Biochemist: The target is an EF-hand domain-containing protein from Mortierellaceae, possibly just one domain of it: MASNVTFTDKELKELTEKFTEFDTNKDGRIDVNELDKLVKSLGQSATKEELDFVLKAHDTNSDNGLDLNEFLSLMSSLRKA

The starting binder is a nanobody, numbered sequentially along its chain: QVQLVESGGGSVQAGGSLRLSCAASGYSLSYFDVGWFRQAPGKEREGVAALNTGGGRAYYADSVKGRFTVSLDNAKNTVYLQMNSLKPEDTALYYCAAYAFYLDDSGPLRFSSYWGQGTQVTVSA

Structural biologist: Every structure and binding effect we discuss is computed rather than measured.

Biochemist: The first round makes N52R and L109G in the binder. N52 in CDR2 hydrogen-bonds to target H58, and L109 in CDR3 rests against target L38, L42 and M75. Could these changes weaken the interaction?

Structural biologist: Yes, they likely weaken it, so the starting design remains our reference. R52 reaches target A57 and H58 without the hydrogen bond, and G109 only grazes L42. Glycine probably leaves that hydrophobic patch uncovered, though either change could contribute.

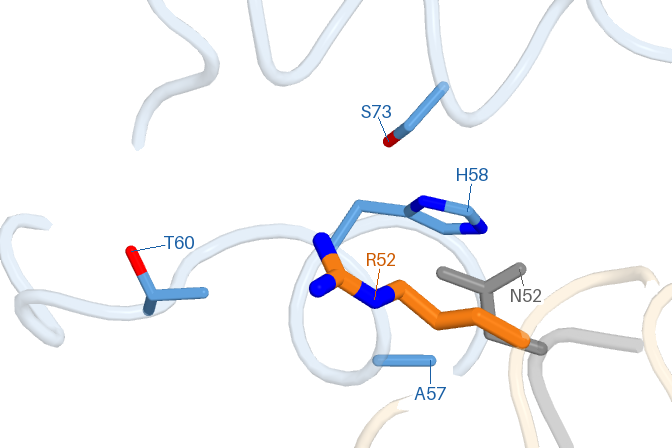
N52R beside target A57, H58, T60 and S73, with the old side chain gray, the new one orange and target residues blue. Only one of the repeated predictions is pictured each time, with dashes for its possible hydrogen bonds; the discussion ignores those that don't recur across predictions.

Biochemist: Next come Y102F and F111N in CDR3, where Y102 touches target L78 and F111 touches target V39 and Q44. Is this a worse binder than the reference?

Structural biologist: No, it is predicted to bind about the same, and the reference stays. F102 contacts target S76 and L78, while N111 gives up V39 but hydrogen-bonds to the backbone of target L42. That bond may offset the lost ring.

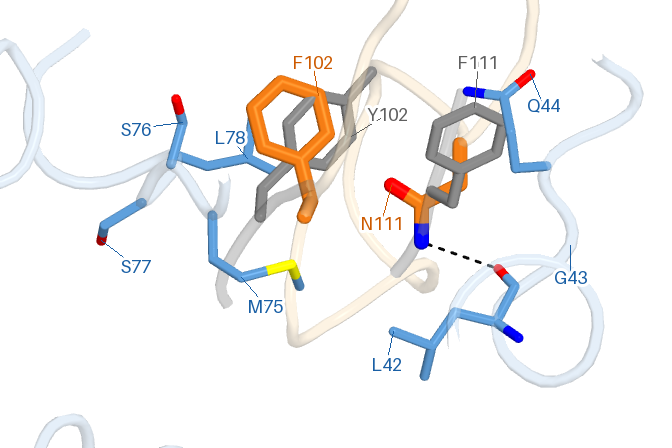
F111N and Y102F with target L42, G43, Q44, S76 and L78.

Biochemist: Now N52T with F101L. Binder N52 bonds to target H58, while F101 in CDR3 sits among target L35, L38, V39, L42, L74 and M75. Is the variant predicted to bind more strongly?

Structural biologist: No, it appears comparable and isn't kept. L101 contacts target L38, F71, L74 and M75 and retains a backbone bond to S76, so leucine seems an adequate filler here. T52 loses the bond to H58, suggesting that bond is dispensable.

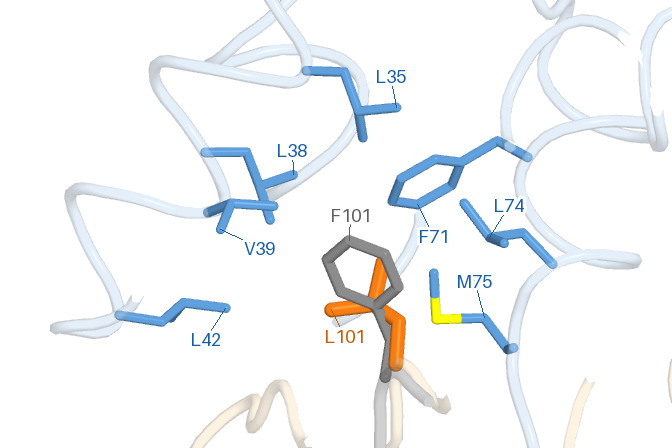
F101L among target L35, L38, V39, L42, F71, L74 and M75.

Biochemist: Binder Y102 lies against target L78, and D105 in CDR3 has no lasting contact. Should Y102L with D105E be avoided?

Structural biologist: Not necessarily; the pair is predicted to be neutral, so the reference stands. L102 still meets L78, and E105 only brushes target E11 and R79. Covering L78 apparently doesn't require an aromatic ring.

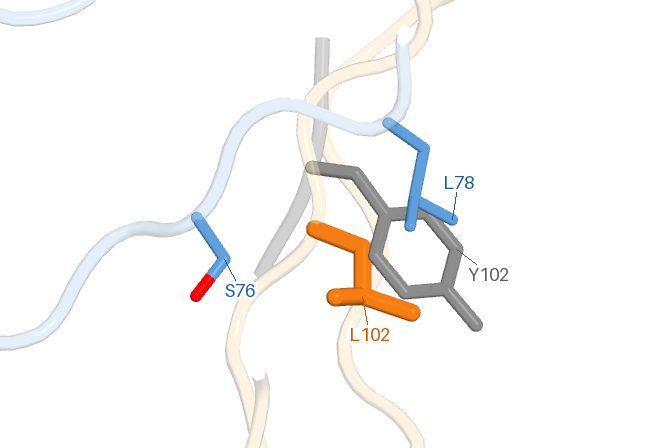
Y102L beside target S76 and L78.

Biochemist: Binder R57 in CDR2 leans on target A57 and T60, while A100 in CDR3 makes no steady contact. Suppose I say R57N with A100V would impair recognition. True?

Structural biologist: Not true; predicted recognition improves, and this becomes the reference. N57 only skims its old partners, and V100 lightly touches target S76 and L78. Elsewhere, binder Y59 and Y99 gain hydrogen bonds to target K56 and E50, respectively. The benefit may be indirect, and neither change can be credited alone.

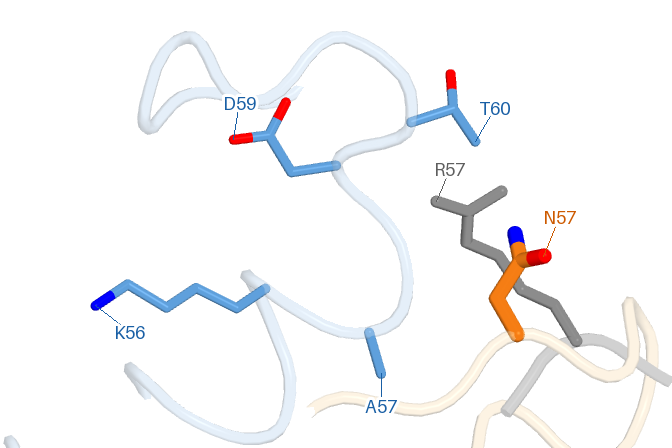
R57N near target K56, A57, D59 and T60.

Biochemist: In CDR3, S106 has no regular partner and P108 just grazes target E14. Which binds more tightly, the S106D and P108R variant or the reference?

Structural biologist: The reference does, by prediction. Neither new residue holds on to the target, and the hydrogen bonds from binder G47 to target E49 and binder Y59 to target K56 disappear. Perhaps proline's rigidity helps shape the loop.

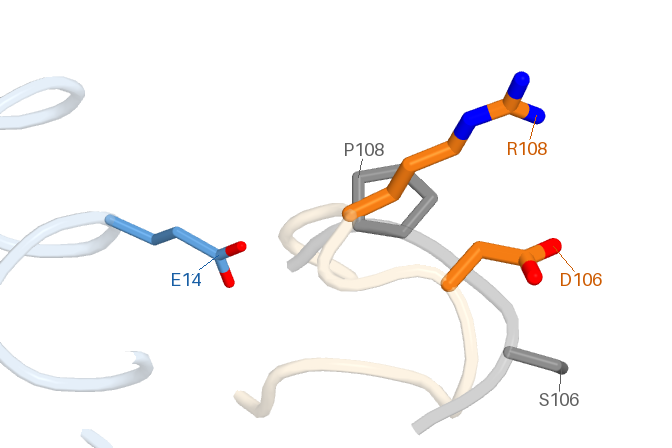
S106D and P108R with target E14.

Biochemist: Binder F101 now contacts target L35, V39, L74 and M75, with a backbone bond to S76, and Y102 lies against target S76 and L78. Could F101N with Y102H weaken the interaction?

Structural biologist: Yes, it likely weakens it greatly. No reliable bound arrangement emerges, so I can't describe new contacts. A polar amide in that hydrophobic pocket is a plausible cause, though histidine may contribute.

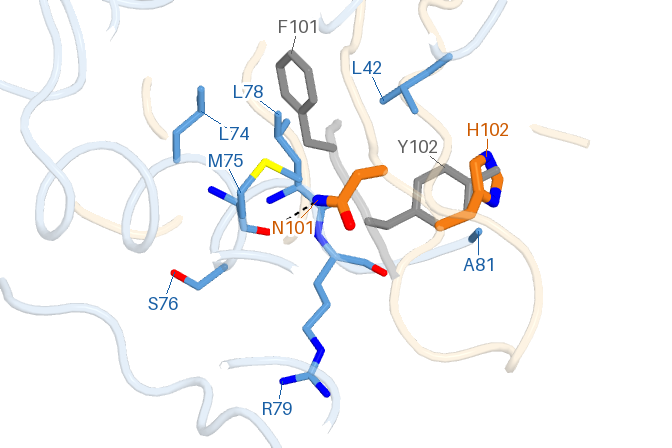
F101N and Y102H with target L42, L74, M75, S76 and L78.

Biochemist: Take the same binder residues, F101 in the pocket and Y102 beside target L78, and make F101R and Y102I. Is this a worse binder than the reference?

Structural biologist: Yes, it is predicted to bind far worse, again without a trustworthy placement. Burying a charge among leucines and methionine is costly, so I suspect arginine more than isoleucine.

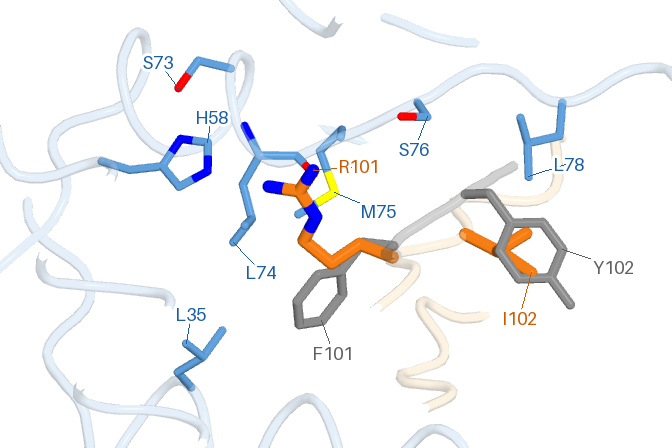
F101R and Y102I laid onto the earlier design's pose, with target L35, H58, L74, M75, S76 and L78.

Biochemist: What about F101L with D105G? Binder F101 fills the pocket, and D105 lightly touches target R79. Is this variant predicted to bind more strongly?

Structural biologist: No, it appears to bind much more weakly. L101 contacts only target L38 and M75, G105 has no steady partner, and binder residues 101 and 103 both lose their backbone bonds to target S76. Leucine was tolerated earlier alongside N52T, so glycine may loosen the loop, or leucine may suit this reference less well.

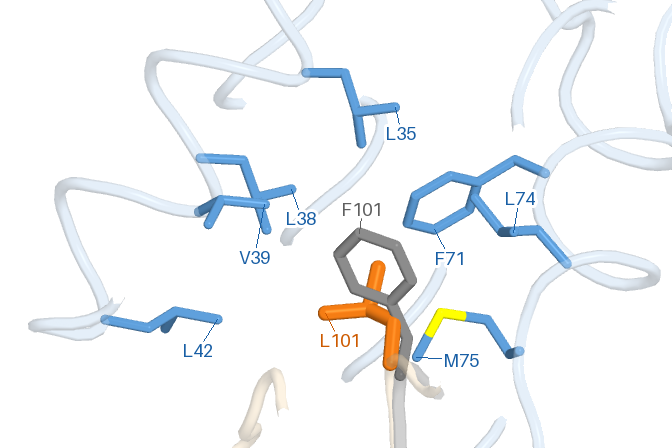
F101L with target L35, L38, V39, L42, F71, L74 and M75.

Biochemist: Binder Y59 in CDR2 rests on target F53 and K56, hydrogen-bonding to the latter, and F101 occupies the pocket. Should Y59W with F101Y be avoided?

Structural biologist: Yes, predicted binding drops sharply, and the complex can't be modelled with confidence. The pocket may offer tyrosine's hydroxyl no partner, or tryptophan may be too bulky at 59; this round can't separate them.

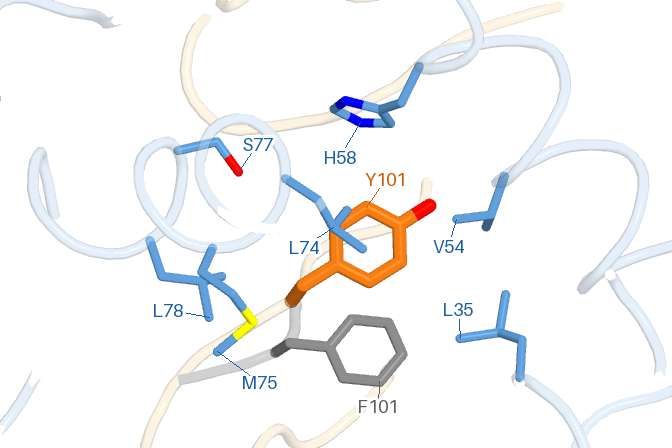
F101Y with target L35, V54, H58, L74 and M75.

Biochemist: Also in CDR2, G54 brushes target M1 and S3, while Y59 covers target F53 and K56. The claim is that G54L with Y59E would impair recognition. True?

Structural biologist: True, recognition is expected to suffer. L54 finds no lasting partner, and E59 still touches F53 and K56 but lacks the hydrogen bond. Glutamate probably covers F53 less well than tyrosine does, although losing glycine could also strain the loop.

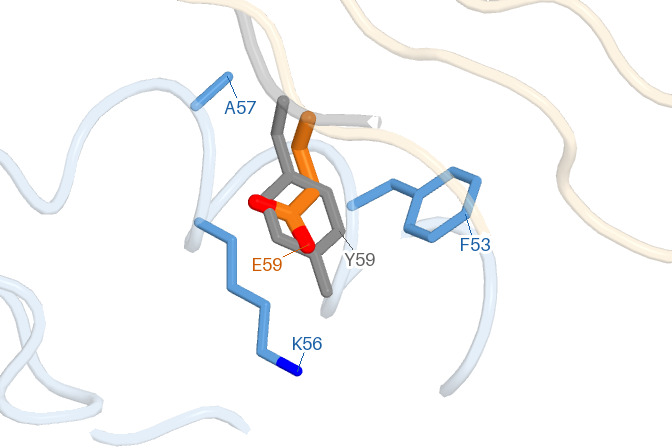
Y59E beside target F53, K56 and A57.

Biochemist: Binder L103 in CDR3 contacts target F7, E11 and L15 and pairs with the S76 backbone. Binder L109 covers target L15, L38, L42 and M75. Which binds more tightly, the L103D and L109F variant or the reference?

Structural biologist: The reference, by a wide predicted margin. D103 disengages, F109 touches only target L15 and K18, and the backbone bonds to S76 go. Aspartate is probably unwelcome on a greasy surface next to acidic E11.

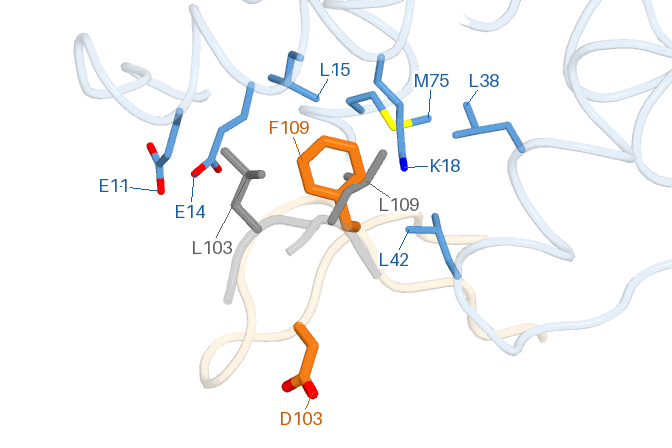
L109F and L103D with target E11, E14, L15, K18, L38, L42 and M75.

Biochemist: Now L109F comes with Y31N. Binder L109 covers that same patch, and Y31 in CDR1 touches target L78 and bonds through its backbone to S76. Could this weaken the interaction?

Structural biologist: Yes, it likely does. N31 keeps the backbone bond but trades L78 for target R79. F109 retains leucine's partners and adds target K18 and F71, yet binder F37 and Y99 lose interactions with target E50. The larger ring may shift the binder, or the tyrosine may be missed.

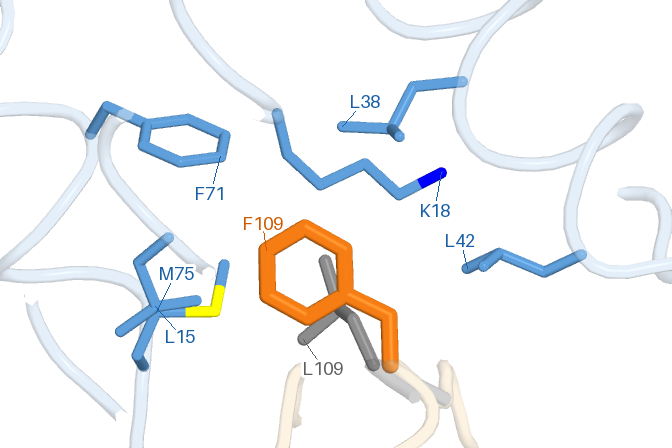
L109F among target L15, K18, L38, L42, F71 and M75.

Biochemist: In CDR3, Y99 lies against target V54 and E50, hydrogen-bonding to E50, and Y102 touches target S76 and L78. Is the binder worse after Y99G and Y102P?

Structural biologist: Yes, far worse in the predictions, which settle on no dependable complex. Glycine removes a contacting ring, and proline could distort the stretch that pairs with target S76. Either might be enough.

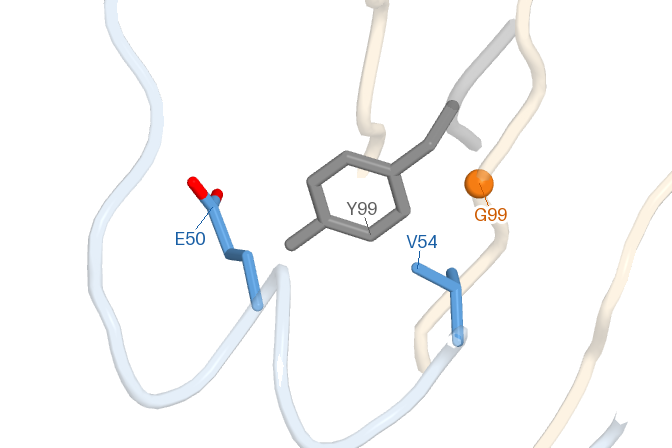
Y99G beside target E50 and V54.

Biochemist: Binder L51 in CDR2 only skims target A57, while L109 meets target L15, L38, L42 and M75. Is the L51M and L109I variant predicted to bind more strongly?

Structural biologist: No, it appears much weaker. M51 has no steady contact, and I109 touches target L15, K18 and L42 but loses L38 and M75. Leucine's shape may matter, since isoleucine branches nearer the backbone, but methionine's share is unknown.

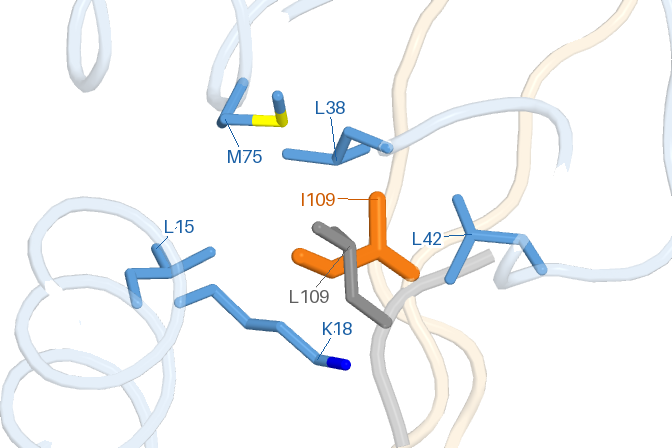
L109I with target L15, K18, L38, L42 and M75.

Biochemist: Binder D33 in CDR1 touches target V54 and hydrogen-bonds to H58, and L51 grazes target A57. Should D33E with L51R be avoided?

Structural biologist: Yes, computed binding drops. E33 keeps its partners and adds target L74, while R51 stays off the target. Those contacts don't explain the loss well. Position 51 usually faces into a nanobody's fold, so replacing it might unsettle CDR2.

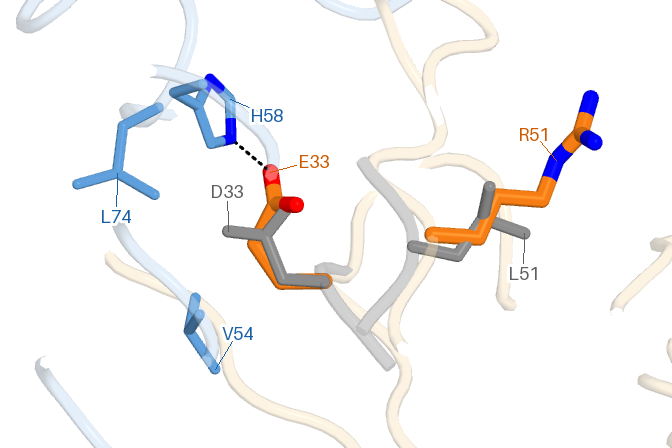
D33E and L51R with target V54, H58 and L74.

Biochemist: Neither S106 nor S113 in CDR3 contacts the target steadily. Suppose S106D with S113K would impair recognition. True?

Structural biologist: Not true; predicted recognition improves greatly, making this the new reference. K113 forms a salt bridge with target E50 and a hydrogen bond to the backbone of target S45. D106 has no steady partner and also appeared in a weaker variant, so lysine is the likelier cause, though it isn't tested alone.

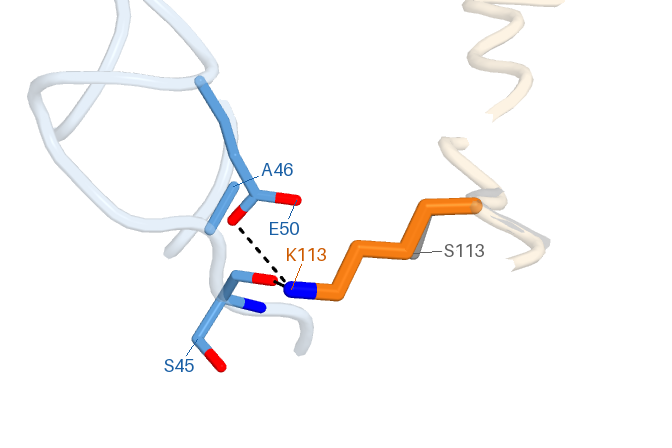
S113K with target S45, A46 and E50.

Biochemist: Which design comes out best overall?

Structural biologist: That last one, carrying R57N, A100V, S106D and S113K. It has a confidently modelled interface and is predicted to bind far better than the start. Its sequence is: QVQLVESGGGSVQAGGSLRLSCAASGYSLSYFDVGWFRQAPGKEREGVAALNTGGGNAYYADSVKGRFTVSLDNAKNTVYLQMNSLKPEDTALYYCAAYVFYLDDDGPLRFSKYWGQGTQVTVSA

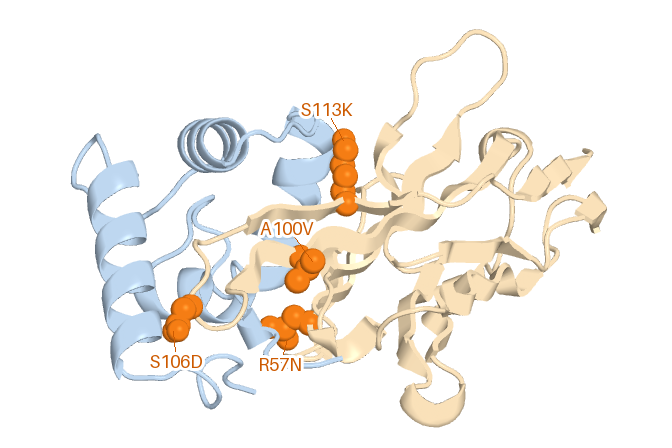
The whole final complex, with the target pale blue, the binder pale orange and side chains that differ from the start as orange spheres.

Biochemist: So what does this target want from a binder?

Structural biologist: The predictions favor a hydrophobic CDR3 that pairs its backbone with target S76 and L78. They favor phenylalanine at binder 101, in the pocket of target L35, L38, V39, L42, L74 and M75, and leucines at 103 and 109 over the neighboring patch around target L15. Binder 102 accepts tyrosine, phenylalanine or leucine, and 111 tolerates asparagine.

Around that core, they favor binder Y99 and K113 engaging target E50, Y59 covering target F53, Y31 against target L78 and D33 bonding to target H58.

They disfavor polar or charged side chains at binder 101, aspartate at 103, replacing L51 or L109, and changes likely to reshape CDR3, such as adding glycine or moving proline in or out. Because every round pairs its changes, these single-position preferences remain inferences.